# Side-chain changes in a minibinder against a Paenibacillus DUF4829 protein

The target, a DUF4829 domain-containing protein from Paenibacillus: MRKSRILLIWMLALFLTACSSSDDASLPDVQERERKDAINTEQMRKENELLKEQVRNNQKEKDEKDAKEQEEVESLRETLNITFKLMAAMQSNNYTYLESVSSPNIEISQQNNIIISKLEQGDYEVPFLQDVSLNNLEYRGFNPLDSDRVILHMAIIWSDGNSALDLYYIRSEEGNWLFDGLLTNG

The starting 66-residue minibinder: DRMLVLVLFGIAEEDDDEDAKAQALFMLRAVIRDGDLTPEDRARYRAKLRRYLREHPDEEAPTDFD

This is the structural model for those sequences.
């Protein structure tokens, strides 16, 4: 049993006992009652102020969480939508669309139908994914690296396994998401 | 996974691109069927998807969900 519960019970008992002596008006008894009332009032005022601060802090935390969640929802919505259109564009050789949504880190080889992602360690090449149907693409996760960069983790599901498909996105100075990299393990 | 469902409904309802809408609807069916959702949310989203497909028959993915 915690000692704080025992103390609280004792405080309540003392309060009830003090109320039962209301007819006793001696000067020392009046001073003691007024002192106990002042202590209880100050204690209640401090508890009220702590509760107000706690409510304020909880609301601020909720507002910050809601704003972050809404930003993540919008980022996911925009990047996933681009992903669906990228997949269709690779299948149809829609070079205009591919170039329109790509950052400067992406080079589209129209001669070879290759997406080239320019990385610090070198270029990474992925042939257009033209043998992937809509039924084969699976969402695996969403990683917001910061407010301007996200990774969309997807998989291509084959009859005999799956392949990881990671799509990198970067937010432009204008606020639009741009395709910034395509990596696959197969 | 509730966030993914809401995102996919948004794409299906608001995008002009038929390929993106079809992919969104297919993925939406899979997430509602197999995703980490409460039974209450799964039933609610399944009902919403069935209503959407009745109102937009031209946008229907394969019908094995219906």
């Amino acid at each position: 049993m915690r000692k704080s519960r025992i103390l609280l019970i004792w405080m309540l008992a003392l309060f009830l006992t003090a109320c039962s002596s209301s007819d006793d008006a001696s000067l020392p008894d009046v001073q003691e009652r007024e002192r106990k009332d002042a202590i209880n009032t100050e204690q209640m005022r401090k508890e009220n102020e702590l509760l107000k601060e706690q409510v304020r802090n909880n609301q601020k935390e909720k507002d910050e969480k809601d704003a972050k969640e809404q930003e993540e929802v919008e980022s996911l919505r925009e990047t996933l939508n681009i992903t669906f259109k990228l997949m269709a564009a690779m299948q149809s050789n829609n070079y205009t669309y591919l170039e329109s949504v790509s950052s400067p880190n992406i080079e589209i080889s129209q001669q070879n139908n290759i997406i080239i992602s320019k990385l610090e360690q070198g270029d990474y090449e992925v042939p257009f994914l033209q043998d992937v149907s809509l039924n084969n693409l699976e969402y695996r996760g969403f990683n917001p690296l910061d407010s301007d960069r996200v990774i969309l983790h997807m998989a291509i599901i084959w009859s005999d396994g799956n392949s990881a498909l990671d799509l990198y996105y970067i937010r432009s100075e204008e606020g639009n998401w741009l395709f910034d990299g395509l990596l696959t393990n197969g | 996974d509730r966030m993914l469902v809401l995102v996919l409904f948004g794409i299906a309802e608001e995008d002009d691109d038929e390929d993106a809408k079809a992919q969104a609807l297919f993925m939406l069916r899979a997430v509602i069927r197999d995703g980490d959702l409460t039974p209450e949310d799964r039933a609610r989203y399944r009902a919403k998807l069935r209503r959407y497909l009745r109102e937009h028959p031209d946008e229907e993915a394969p019908t094995d969900f219906d």

The site combines a target helix, from Glu72 to Ala88, with a loop and strand carrying Leu134, Asn135 and Tyr139. The binder's first helix lies along the target helix, while its second reaches from target Phe84 toward the loop.

All structures and binding effects here are computed, with nothing measured. Each variant is built on and compared with the current lead, the best design so far.

## 1. I11M

Binder Ile11, in the first helix, rests against target Leu80, Asn81 and Phe84. The I11M variant shows reduced predicted binding. Methionine keeps those neighbours, but binder Asp15 loses target Asn81 and Lys85, and binder Asp19 leaves target Ala88. The longer side chain may displace the adjoining loop.

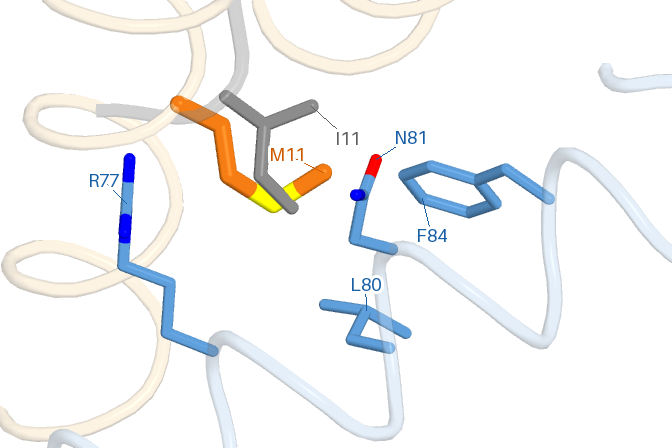
I11M, with the old side chain gray, the new one orange, and target Arg77, Leu80, Asn81 and Phe84 blue. Only one of the repeated predictions is pictured each time, with dashes for its possible hydrogen bonds; the text goes by what most predictions agree on, which may be fewer bonds.

## 2. V7D/A20E

Binder Val7 touches target Leu76 and Arg77, and binder Ala20 meets target Lys85. With V7D/A20E, the design is predicted to bind far more loosely and cannot be placed reliably. Burying either carboxylate could be costly, but their effects are not separated.

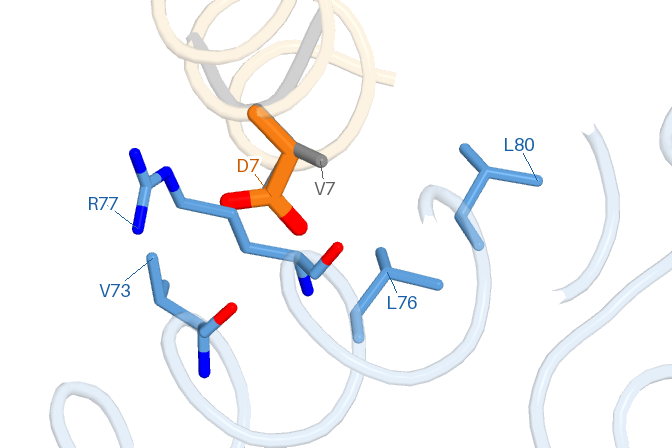
V7D, laid onto the earlier design's pose, near target Leu76 and Arg77.

## 3. Q23M

Binder Gln23, in the second helix, contacts target Phe84 and Leu134. When Q23M is introduced, predicted binding is essentially unchanged. Methionine also reaches target Met87, apparently to little benefit, so glutamine stays.

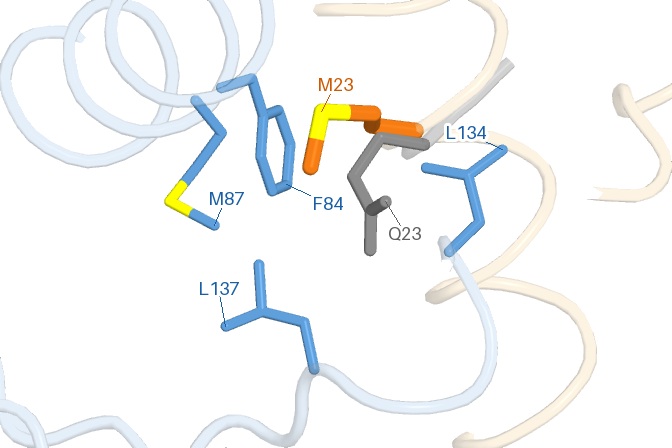
Q23M among target Phe84, Met87, Leu134 and Leu137.

## 4. I11F/A22G

Binder Ile11 sits against target Leu80, Asn81 and Phe84, while binder Ala22 grazes target Leu134. I11F/A22G is predicted to be strongly detrimental, leaving no dependable binding arrangement. The ring may crowd the interface, glycine may loosen the second helix, or both.

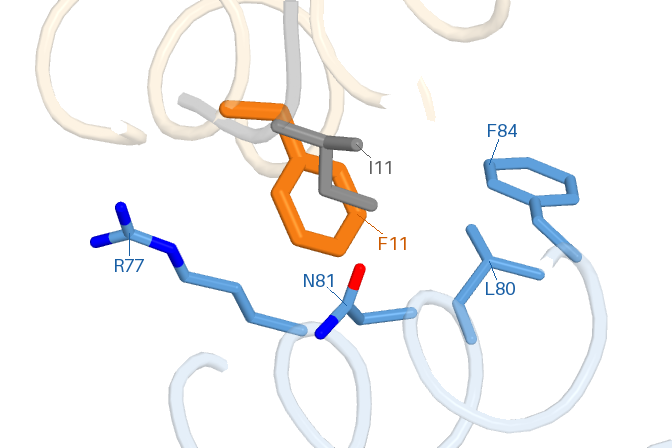
I11F beside target Leu80, Asn81 and Phe84.

## 5. M3R

Binder Met3, early in the first helix, lies against target Glu72, Val73 and Leu76. The M3R variant shows greatly improved predicted binding and becomes the current lead. Arginine forms a salt bridge with target Glu72 and retains the other contacts. It probably suits this spot because its hydrocarbon stem covers the nonpolar residues while its tip pairs with the acid.

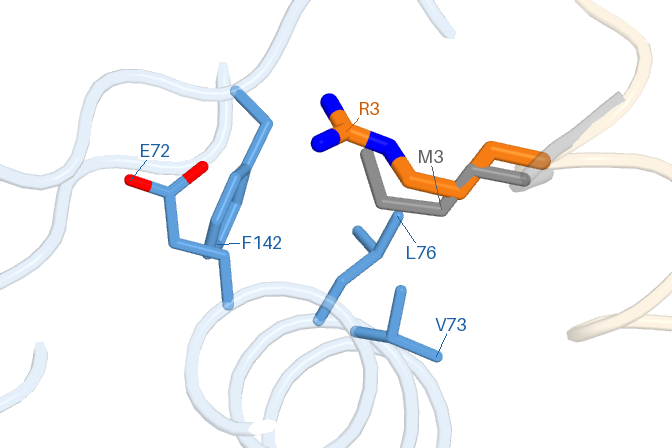
M3R with target Glu72, Val73 and Leu76.

## 6. G10S/D17N

Binder Gly10 has no persistent partner, and binder Asp17, in the loop after the first helix, touches target Lys85. G10S/D17N gives a tighter predicted binder, and both changes carry forward. Serine hydrogen-bonds to target Arg77, while asparagine stays against target Lys85. The new bond or a steadier helix could contribute, though neither change is tested alone.

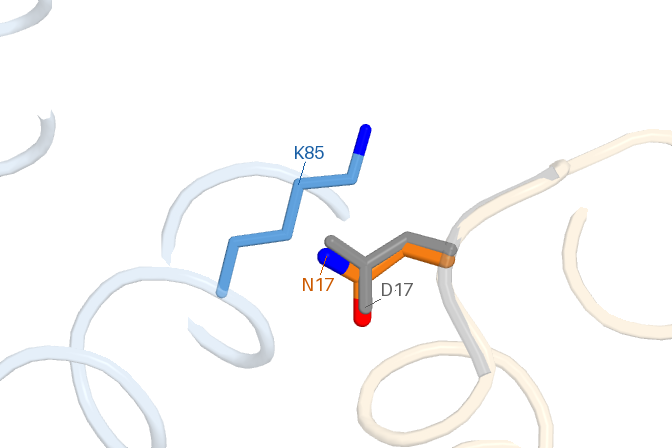
D17N next to target Lys85.

## 7. A20V

Binder Ala20, early in the second helix, meets target Lys85. When A20V enters the current lead, modelled binding weakens. Valine adds contact with target Phe84, but binder Arg3, Asn17 and Asp19 lose target Leu76, Lys85 and Ala88, respectively. Its branched bulk probably shifts the binder's seating.

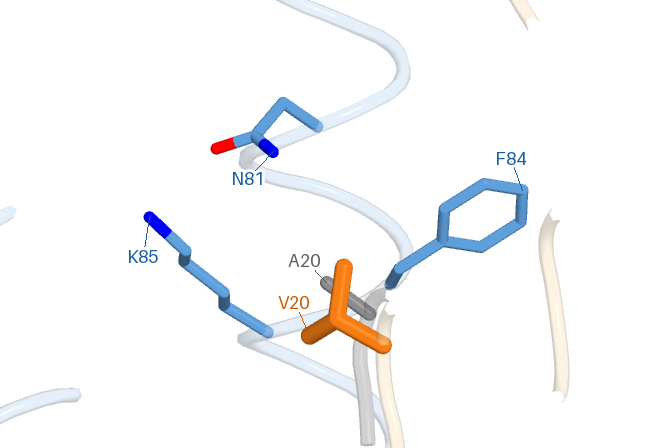
A20V near target Asn81, Phe84 and Lys85.

## 8. L8R/I11V

Binder Leu8 and Ile11 both touch target Phe84, the isoleucine also reaching target Leu80 and Asn81. L8R/I11V is predicted to harm binding severely, and the complex becomes uncertain. Charge in a nonpolar patch, or a gap left by valine, could be responsible.

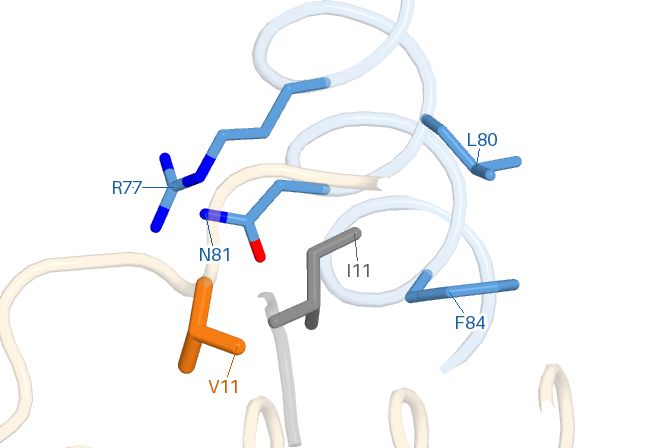
I11V, superimposed on the earlier design's pose, with target Leu80, Asn81 and Phe84.

## 9. V7M/F26H

Binder Val7 contacts target Leu76 and Arg77, and binder Phe26 covers target Leu134 and Asn135. The V7M/F26H variant shows sharply reduced predicted binding. No trustworthy placement emerges, so contacts cannot explain the loss or assign it to either change.

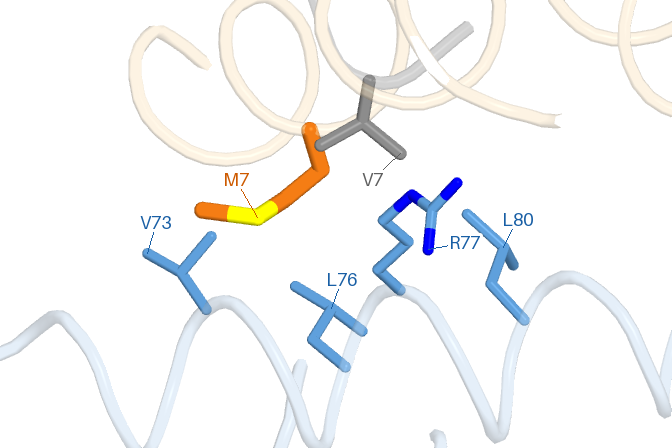
V7M beside target Val73, Leu76, Arg77 and Leu80.

## 10. R3M/Q23G

Binder Arg3 pairs with target Glu72, while binder Gln23 lies against target Phe84 and Leu134. With R3M/Q23G, the design is expected to bind about as tightly as the current lead, which stays. The salt bridge disappears, glycine only brushes its neighbours, and packing on target Phe84 thins. Given arginine's earlier benefit, these contacts do not explain the result.

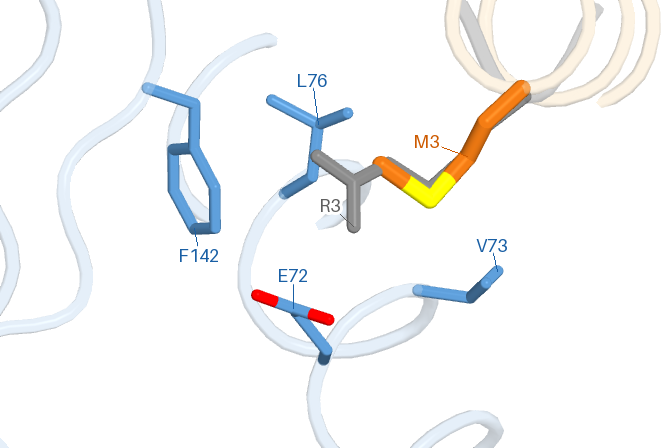
R3M with target Glu72, Val73 and Leu76.

## 11. A30D/K48R

Binder Ala30 and Lys48, in the second and third helices, make no lasting target contact. When A30D/K48R is introduced, predicted binding improves, and both changes join the current lead. Aspartate skims target Asn135, and arginine stays off the interface. Elsewhere, binder Arg29 gains a hydrogen bond to target Asn135, and binder Ser10 and Glu60 settle against target Arg77 and Leu134, respectively. The pair's benefit may therefore be indirect.

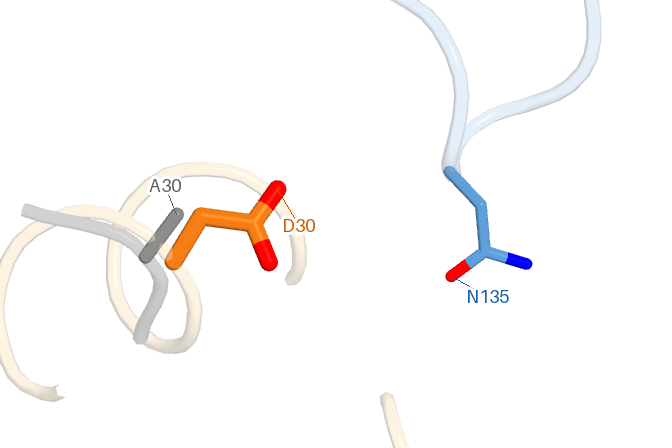
A30D near target Asn135.

## 12. Q23W

Binder Gln23 now touches target Phe84, Leu134 and Leu137 and hydrogen-bonds to the Leu134 backbone. Q23W is predicted to be neutral and is not kept. Tryptophan extends to target Met87, Val132 and Ser133 but gives up the hydrogen bond, perhaps an even trade.

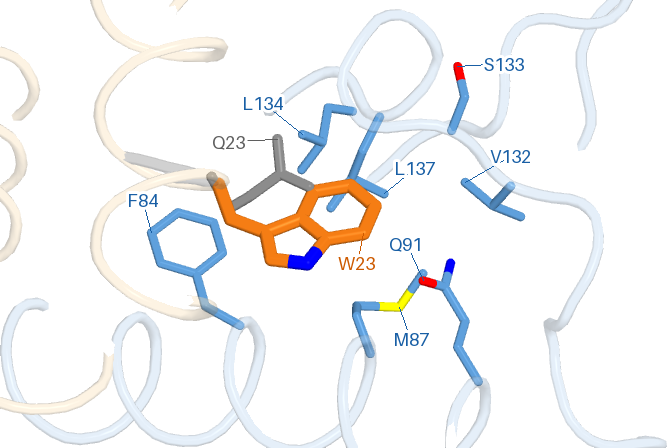
Q23W among target Phe84, Met87, Val132, Ser133, Leu134 and Leu137.

## 13. F26Y

Binder Phe26 rests on target loop residues Leu134 and Asn135. The F26Y variant shows essentially unchanged predicted binding, so phenylalanine remains. Tyrosine has the same partners, suggesting that its hydroxyl adds little.

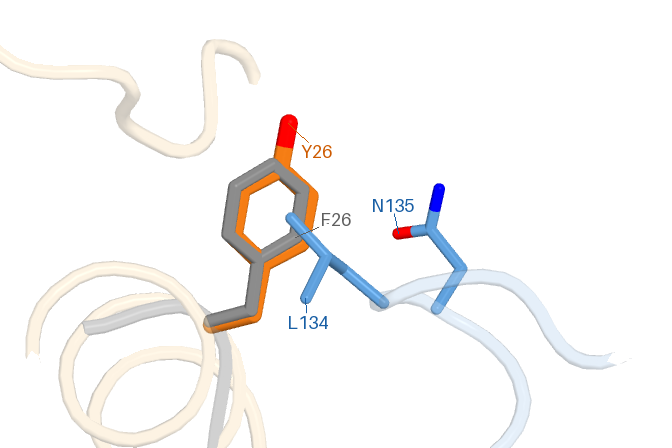
F26Y beside target Leu134 and Asn135.

## 14. V7Q/E60R

Binder Val7 meets target Leu76 and Arg77, and binder loop residue Glu60 touches target Leu134. V7Q/E60R yields about the same predicted affinity and is set aside. Both positions keep their partners, and glutamine adds target Val73. Position 7 apparently can accept a neutral polar side chain, at least in this pairing.

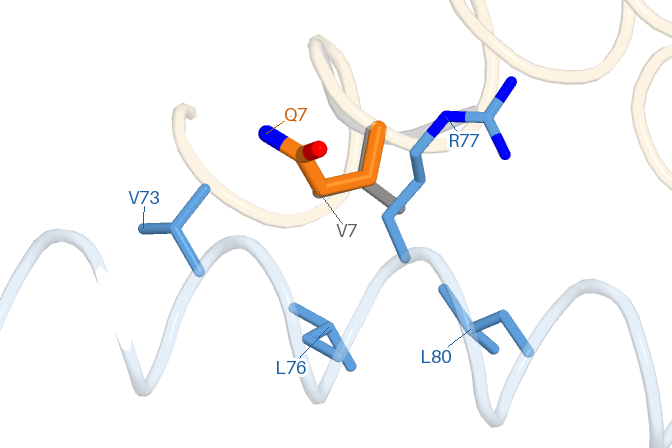
V7Q with target Val73, Leu76 and Arg77.

## 15. D15E/F26Y

Binder Asp15 hydrogen-bonds to target Asn81 and pairs with target Lys85, while binder Phe26 covers target Leu134 and Asn135. With D15E/F26Y introduced, computed binding hardly moves, and the current lead stands. These contacts persist, and glutamate adds a salt bridge to target Arg77. Its greater flexibility may offset that attraction.

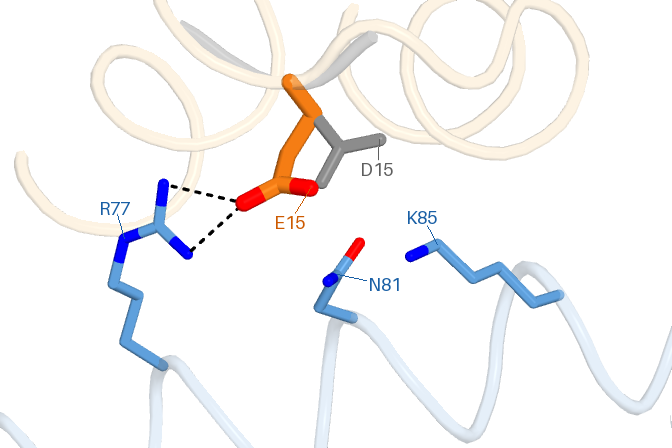
D15E near target Arg77, Asn81 and Lys85.

## 16. L4M/A20V

Binder Leu4 touches target Tyr139, and binder Ala20 touches target Lys85. L4M/A20V is predicted to be detrimental. Methionine adds target Leu76 and Leu80, and valine adds target Phe84, yet binder Arg3 and Asn17 again lose target Leu76 and Lys85. Since A20V alone also weakens predicted binding, valine is the likelier cause.

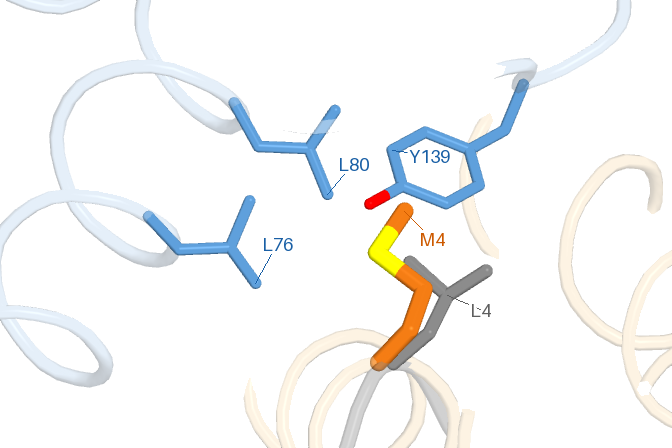
L4M among target Leu76, Leu80 and Tyr139.

## 17. E14W

Binder Glu14, ending the first helix, forms a salt bridge with target Arg77. The E14W variant shows about the same predicted binding and is not adopted. Tryptophan finds no stable partner, which suggests that this bridge is dispensable.

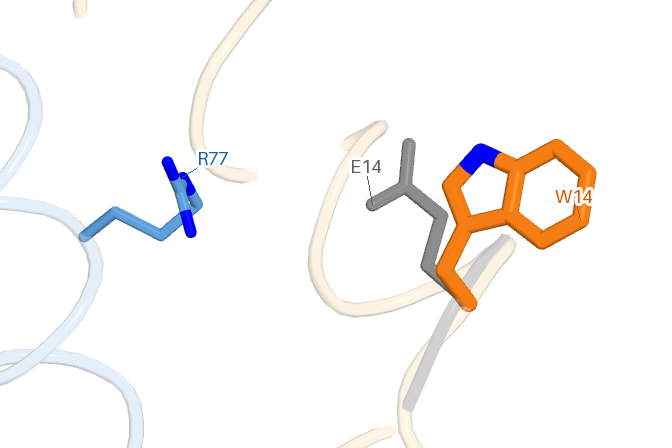
E14W with target Arg77.

## The final design and what the target wants

The best design is variant 11, which carries M3R/G10S/D17N/A30D/K48R. It is predicted to bind far better than the start, with a confidently modelled interface.

Its sequence: DRRLVLVLFSIAEEDDNEDAKAQALFMLRDVIRDGDLTPEDRARYRARLRRYLREHPDEEAPTDFD

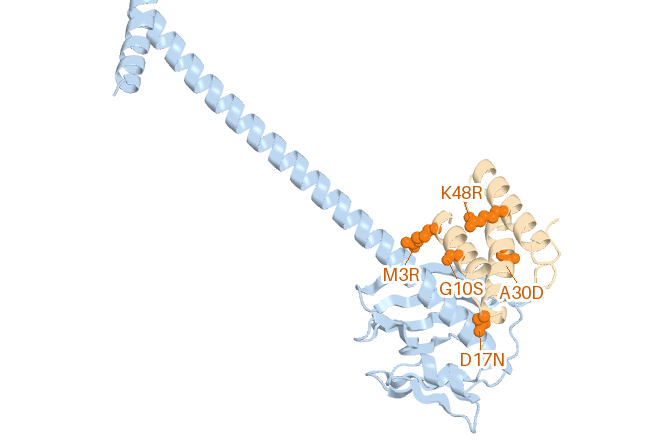
The final complex, with the target pale blue, the binder pale orange, and side chains that differ from the start as orange spheres.

The predictions favor a nonpolar core, with binder Leu4, Val7, Leu8, Ile11, Ala24 and Met27 covering target Leu76, Leu80, Phe84 and Tyr139. At its edge, arginine at binder position 3, facing target Glu72, gives the clearest individual gain, although reversing it alongside Q23G is neutral.

Around the core, the favored design places binder Ser10 at target Arg77, an acid at binder position 15 near target Asn81 and Lys85, and binder Arg29 at target Asn135. G10S/D17N and A30D/K48R are supported only as pairs. Binder position 23 accepts varied side chains, position 26 takes phenylalanine or tyrosine, and position 14 need not be acidic.

The predictions also favor keeping binder position 20 small and retaining isoleucine at 11. Charge at binder position 7 or 8 is best avoided, as are I11F/A22G and V7M/F26H, though all this evidence comes from paired changes. Extra contacts alone do not reliably improve predicted binding.